The target is an SRPBCC family protein from Helotiales.

Target sequence: MITTQIEIDASPETVRKVLLDFPNIDEWHTGFVKSITPLDTDDPLAIGKKLHCVMQDFEFDSIITENSPNKFAWQGPPVMTVSGLHSFLIEPSNSNPGGTTFTQVEEYSGGISFLMRPWLLGKPIKGQFEKYNTDLKKRCENL

Starting minibinder sequence: SPLTPVERLWIVITPIARLYQRAKASGTMEEKKPELRALGVEALEILKEIPQFTDRDLRDLEAFVALFN

All structures and outcomes described here are computed predictions, not measurements, and may not reflect real binding.

## Variant 1: positions 17 and 53

The p.Ala17Trp/p.Phe53Trp variant, modelled with the target, is seemingly a far weaker binder than the starting design, which remains the baseline. Originally, binder Ala17 in helix 1 touches target Met80, and binder Phe53, in a loop, nestles against target Phe114, Trp119 and Leu120. The variant cannot be placed reliably on the target. Either tryptophan may be too bulky, but their effects cannot be separated.

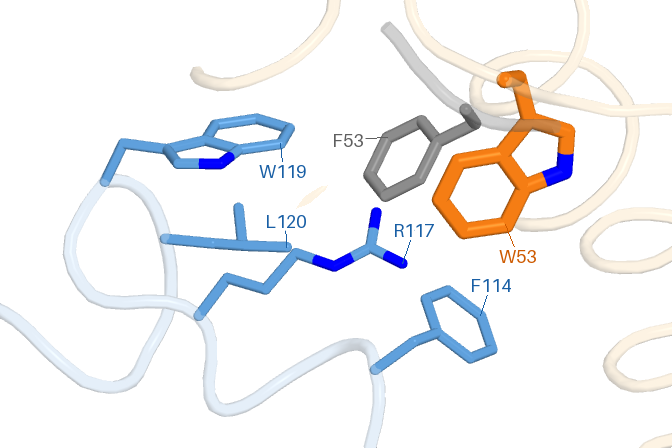
The p.Phe53Trp change, overlaid on the baseline pose, with the old side chain gray, the new one orange, and target Phe114, Arg117, Trp119 and Leu120 blue. Throughout, dashed lines are the polar contacts of just the one model drawn; the description keeps to bonds found in a majority of the models.

## Variant 2: positions 17 and 61

Built from the baseline, p.Ala17Leu/p.Leu61Phe is predicted to be the stronger binder. Binder Leu17 keeps target Met80 and also reaches Phe58. In helix 3, binder Leu61 meets only target Phe114, whereas phenylalanine adds Ile112 and Leu115. Elsewhere, binder Val6 picks up target Leu120 and binder Asp60 leaves target Phe114. Both larger side chains plausibly cover more hydrophobic surface, and they enter the baseline together.

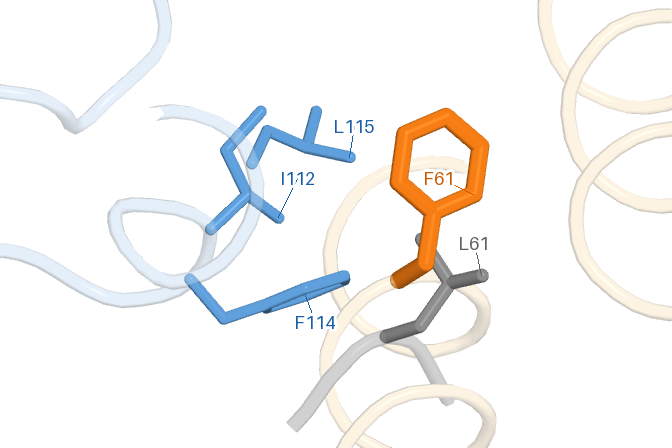
The p.Leu61Phe change beside target Ile112, Phe114 and Leu115.

## Variant 3: position 25

The binder bearing p.Ala25Arg is expected to engage the target more tightly than the baseline does. Alanine at this helix 1 position makes no lasting contact. Arginine is long enough to lie against target Glu59 and form a salt bridge, a pairing of opposite charges that probably explains the gain. The change is carried forward.

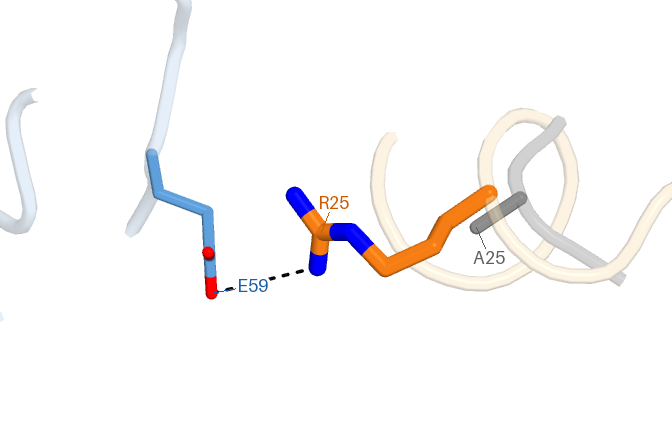
The p.Ala25Arg change with target Glu59.

## Variant 4: position 20

The p.Tyr20Trp variant, modelled in the complex, is seemingly no different as a binder. Binder Tyr20 in helix 1 rests on target Met80, and tryptophan extends that contact to Val79. Touching more of the target does not always pay, and the baseline keeps tyrosine.

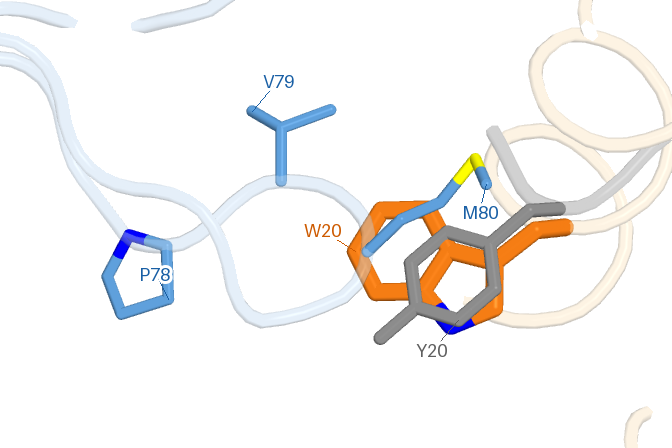
The p.Tyr20Trp change near target Pro78, Val79 and Met80.

## Variant 5: positions 18 and 47

Set against the baseline, p.Arg18Glu/p.Leu47Ile is predicted to be the weaker binder and is dropped. Binder Arg18 in helix 1 forms a salt bridge with target Asp57, while glutamate finds no stable partner and may be repelled. In helix 2, isoleucine only grazes target Phe114, which binder Leu47 leans on. Binder Leu17 and Gln21 also lose target Phe58, and Gln21 loses its hydrogen bond to the backbone of target Glu59. Either change could contribute.

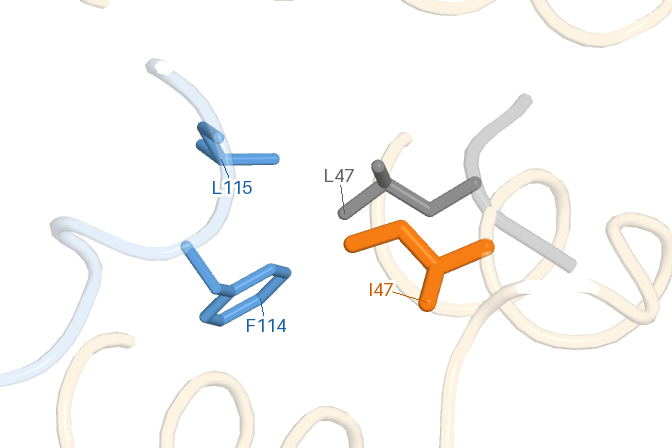
The p.Leu47Ile change beside target Phe114 and Leu115.

## Variant 6: position 18

The binder bearing p.Arg18Tyr is expected to hold the target less tightly than the baseline does. Tyrosine touches target Asp57 and hydrogen-bonds to it, but the salt bridge is gone, and binder Gln21 slips off target Phe58. A neutral hydrogen bond seems a poor substitute for a charge pair here, so arginine stays.

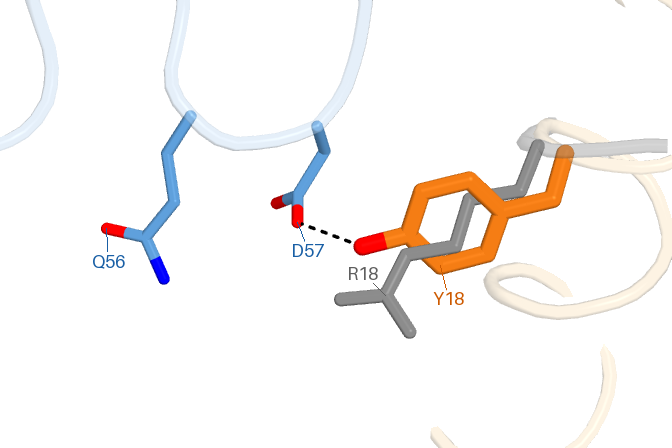
The p.Arg18Tyr change with target Gln56 and Asp57.

## Variant 7: positions 61 and 64

The p.Phe61Arg/p.Phe64Glu variant, as modelled, is a far weaker binder and is discarded. In the baseline's helix 3, Phe61 covers target Ile112, Phe114 and Leu115, while binder Phe64 covers target Met80, Thr81 and Ile112. With both rings replaced, no dependable binding arrangement emerges. Charged groups are costly to pull out of water, which probably makes this pair a poor match for a largely nonpolar surface.

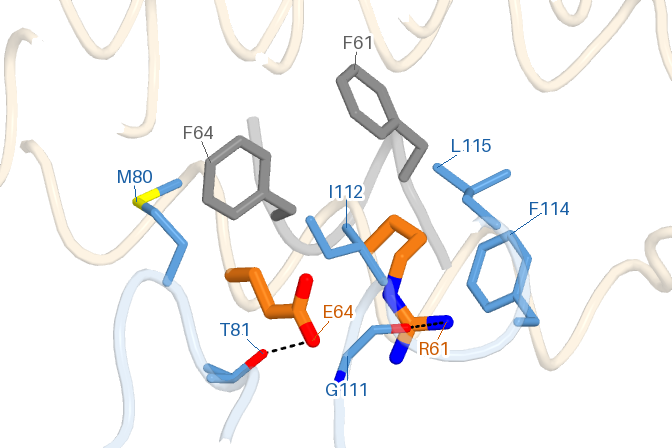
The p.Phe61Arg/p.Phe64Glu changes among target Met80, Thr81, Gly111, Ile112, Phe114 and Leu115.

## Variant 8: positions 25 and 61

Derived from the baseline, p.Arg25His/p.Phe61Val is predicted to be much the weaker binder and is not kept. Its position on the target is uncertain, so any explanation rests on the old contacts. Histidine, shorter and mostly neutral, is unlikely to preserve the salt bridge to target Glu59, and valine probably cannot span target Ile112, Phe114 and Leu115.

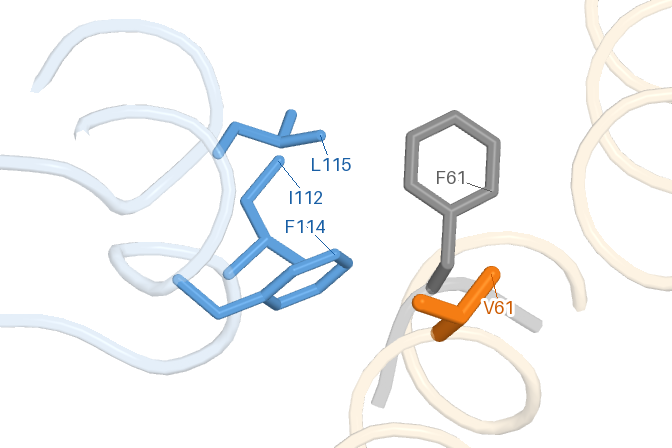
The p.Phe61Val change beside target Ile112, Phe114 and Leu115.

## Variant 9: position 52

The binder bearing p.Gln52Trp is expected to engage the target less tightly than the baseline does. Binder Gln52, in the loop before helix 3, lies against target Trp119, whereas tryptophan merely brushes target Leu120. Binder Ile50 and Phe53 lose Trp119 too, suggesting that the large ring disturbs the fit of the whole loop. Glutamine stays.

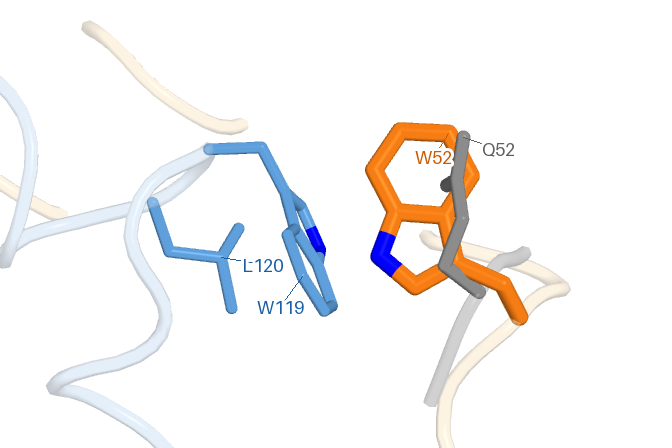
The p.Gln52Trp change near target Trp119 and Leu120.

## Variant 10: positions 6 and 67

The p.Val6Leu/p.Leu67Thr variant, modelled with the target, is seemingly a weaker binder and is set aside. Binder position 6 in helix 1 meets target Leu120 with either side chain. In helix 3, threonine gives up the faint contact of binder Leu67 with target Thr81. Binder Ile50 also parts from target Trp119, but these small differences do not show which change is responsible.

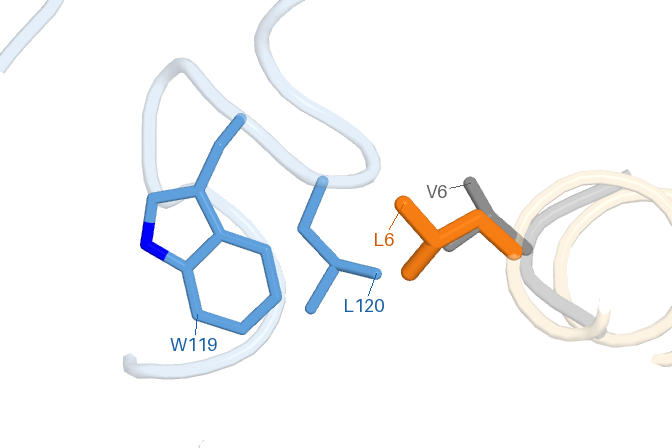
The p.Val6Leu change with target Trp119 and Leu120.

## Variant 11: position 67

Built from the baseline, p.Leu67Met is predicted to bind neither more strongly nor more weakly. Flexible methionine settles against target Thr81, which leucine hardly reaches, while binder Arg25 loses its close packing with target Glu59. The two effects may cancel, or both may be minor. The baseline is unchanged.

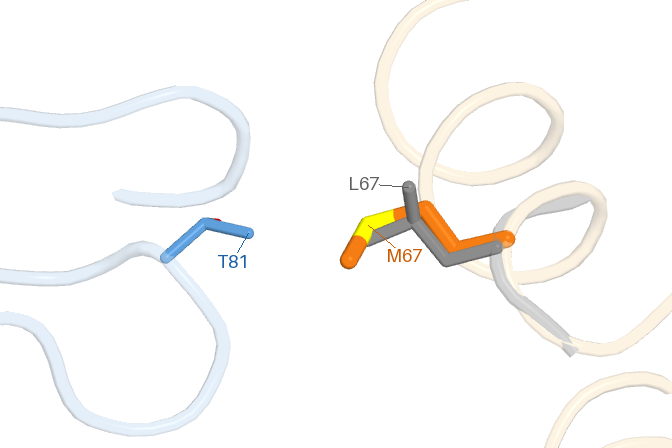
The p.Leu67Met change beside target Thr81.

## Variant 12: position 57

The binder bearing p.Asp57Leu is expected to engage the target far less tightly than the baseline does. The binder's own Asp57, in helix 3, touches target Phe114 and forms a salt bridge with target Arg117. Leucine preserves only the Phe114 contact. Binder Leu47 also shifts from target Phe114 to Leu115, and binder Leu9 gains target Leu121. The missing charge pair is the likeliest cause, and aspartate is retained.

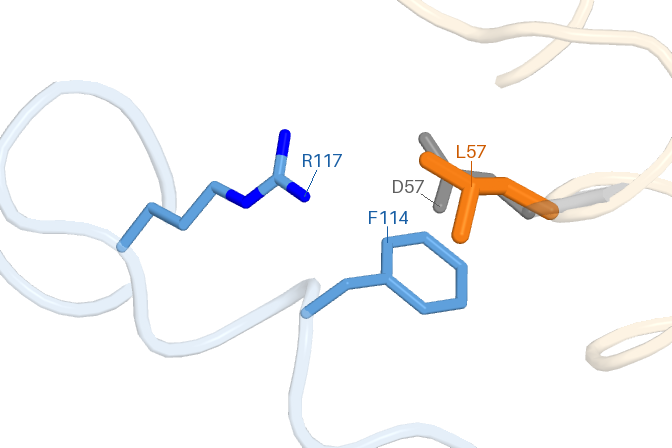
The p.Asp57Leu change with target Phe114 and Arg117.

## Variant 13: position 18

The p.Arg18Lys variant, modelled in the complex, seems to bind about as well as the baseline. Lysine lies against target Asp57 and preserves the salt bridge. Read alongside the tyrosine variant, this suggests that positive charge matters more here than exact shape. The baseline keeps arginine.

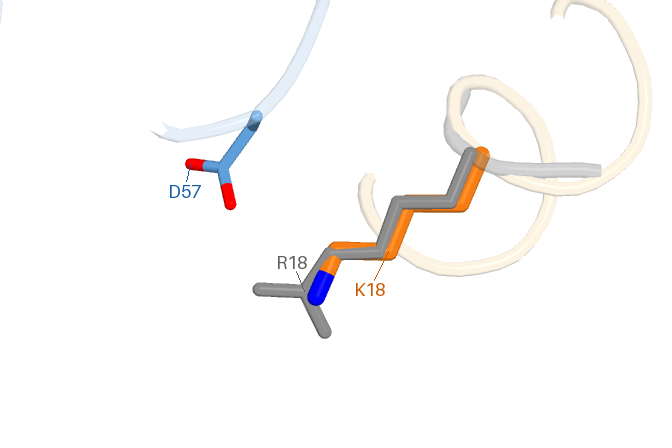
The p.Arg18Lys change with target Asp57.

## Variant 14: positions 21 and 57

Compared with the baseline, p.Gln21Val/p.Asp57Trp is predicted to be the weaker binder and is dropped. Binder Gln21 in helix 1 contacts target Phe58 and hydrogen-bonds to the Glu59 backbone. Valine's side chain cannot make that bond and only skims target Phe58, Glu59 and Val79. Binder Trp57 spreads over target Phe114, Arg117 and Trp119 without a salt bridge, and binder Leu47 loses Phe114. The broader contact apparently fails to repay the lost polar interactions.

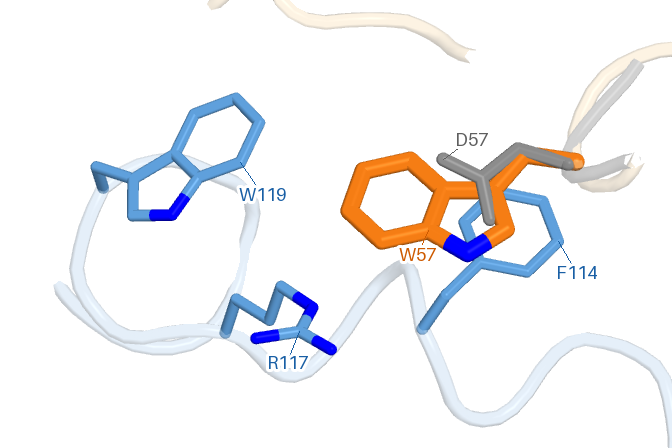
The p.Asp57Trp change among target Phe114, Arg117 and Trp119.

## Variant 15: positions 53 and 64

The binder bearing p.Phe53Trp/p.Phe64Lys is expected to hold the target far less tightly, so the baseline stands. No trustworthy complex is obtained. Tryptophan may crowd the site of binder Phe53 against target Phe114, Trp119 and Leu120, while lysine would bring a charge near target Met80 and Ile112. As in variant 1, p.Phe53Trp comes with a second change, so its own cost is unknown.

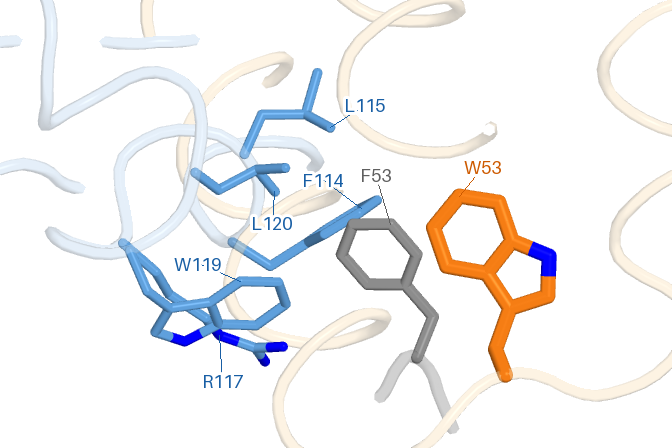
The p.Phe53Trp change, overlaid on the baseline pose, with target Phe114, Leu115, Arg117, Trp119 and Leu120.

## Variant 16: position 64

The p.Phe64Trp variant, as modelled, is a far weaker binder and is not kept. Tryptophan retains target Met80, Thr81 and Ile112 and adds a hydrogen bond to the Met80 backbone. Over in helix 1, however, binder Gln21 loses target Phe58, and binder Arg25 loses target Glu59, salt bridge included. The larger ring may nudge the binder out of register, trading a local gain for distant losses.

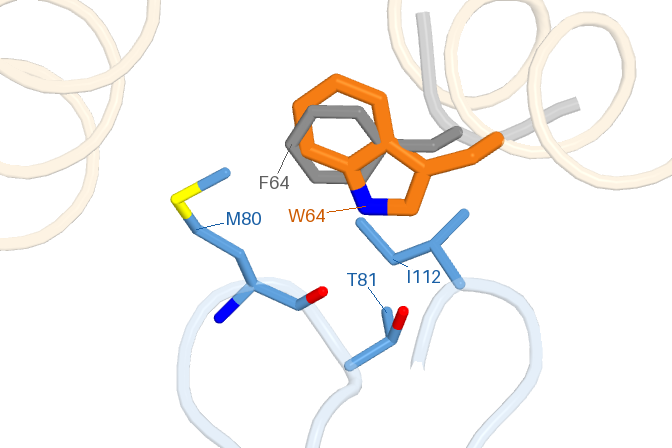
The p.Phe64Trp change beside target Met80, Thr81 and Ile112.

## Variant 17: positions 16 and 21

Built from the baseline, p.Ile16Gln/p.Gln21Ser is predicted to be by far the stronger binder, and both helix 1 changes are carried forward. Binder Gln16 touches target Met80 as isoleucine does, and binder Ser21 keeps target Phe58 and the hydrogen bond to the Glu59 backbone. Binder Tyr20 gains target Val79, while binder Leu47 leaves target Phe114. These contacts do not explain so large a gain. Short serine might let the helix sit closer, but neither change is tested alone.

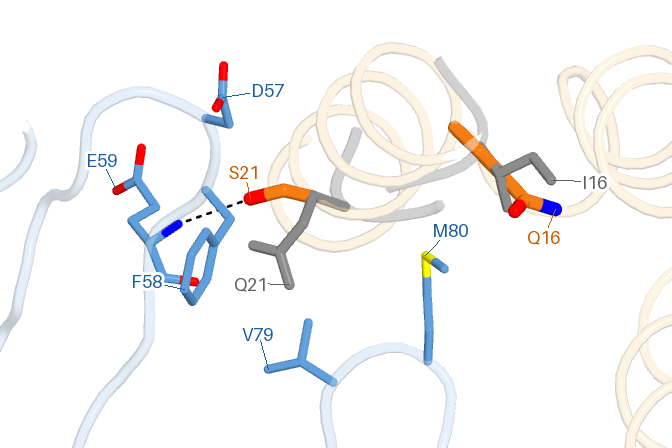
The p.Ile16Gln/p.Gln21Ser changes with target Asp57, Phe58, Glu59, Val79 and Met80.

## Variant 18: positions 25 and 47

The binder bearing p.Arg25Lys/p.Leu47Val is expected to engage the target about as tightly as the new baseline does. Lysine reproduces arginine's contact and salt bridge with target Glu59. Binder Leu47 now rests on target Leu115, whereas valine scarcely reaches it or Phe114. With the charge pair intact, looser packing at position 47 seems tolerable. Neither change is adopted.

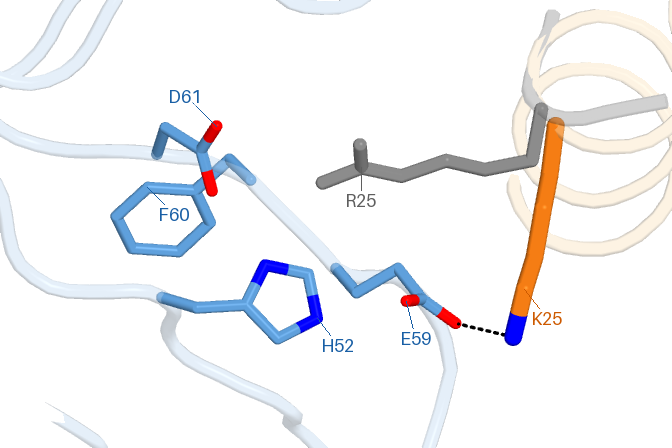
The p.Arg25Lys change near target His52, Glu59, Phe60 and Asp61.

## Variant 19: position 20

The p.Tyr20Trp variant, modelled this time on the updated baseline, is again seemingly no different as a binder. Both rings contact target Val79 and Met80, and binder Phe64 gains target Thr81 without evident benefit. Tyrosine appears large enough, and it stays.

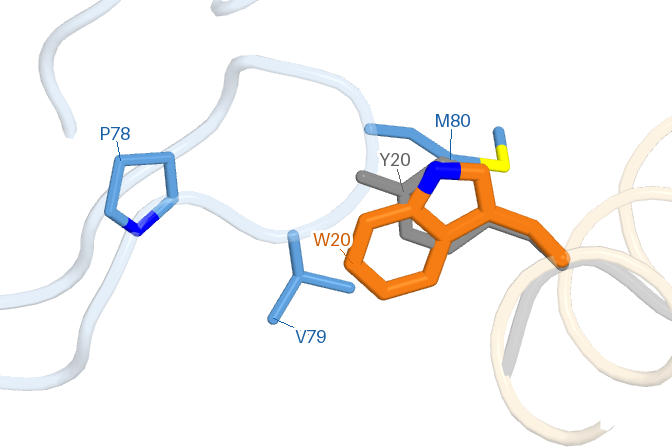
The p.Tyr20Trp change beside target Pro78, Val79 and Met80.

## The resulting design

The best design overall is variant 17, which carries p.Ile16Gln/p.Ala17Leu/p.Gln21Ser/p.Ala25Arg/p.Leu61Phe. It is predicted to bind far better than the starting design, with a confidently modelled interface.

Final sequence: SPLTPVERLWIVITPQLRLYSRAKRSGTMEEKKPELRALGVEALEILKEIPQFTDRDLRDFEAFVALFN

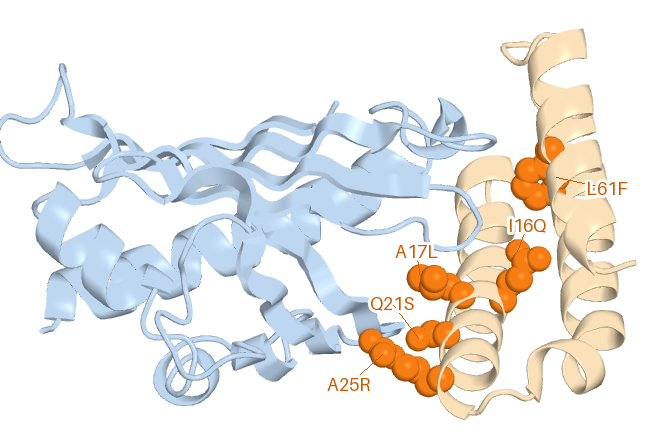
The whole final complex, with the target pale blue, the binder pale orange and the side chains that differ from the start as orange spheres.

## What this target wants from a binder

The predictions favor hydrophobic side chains of well-matched size. Binder Phe53, Phe61 and Phe64 together cover target Met80, Ile112, Phe114, Leu115, Trp119 and Leu120. Leucine at binder position 17 and tyrosine or tryptophan at 20 cover target Phe58, Val79 and Met80. Binder Val6, Leu9, Trp10 and Ile13 line the target from Leu120 to Ile125, although only the first of these is varied.

Around that core, the predictions favor complementary polar groups: arginine or lysine at binder positions 18 and 25 for target Asp57 and Glu59, and aspartate at binder position 57 for target Arg117. Binder Gln16 and Ser21 are favored as a pair, with the serine hydrogen-bonded to the backbone of target Glu59.

They argue against breaking those salt bridges and against tryptophan at binder positions 52 and 64. On the less direct evidence of paired changes, they also disfavor tryptophan at 17 or 53, charged residues at 61 or 64, and a small side chain at 61.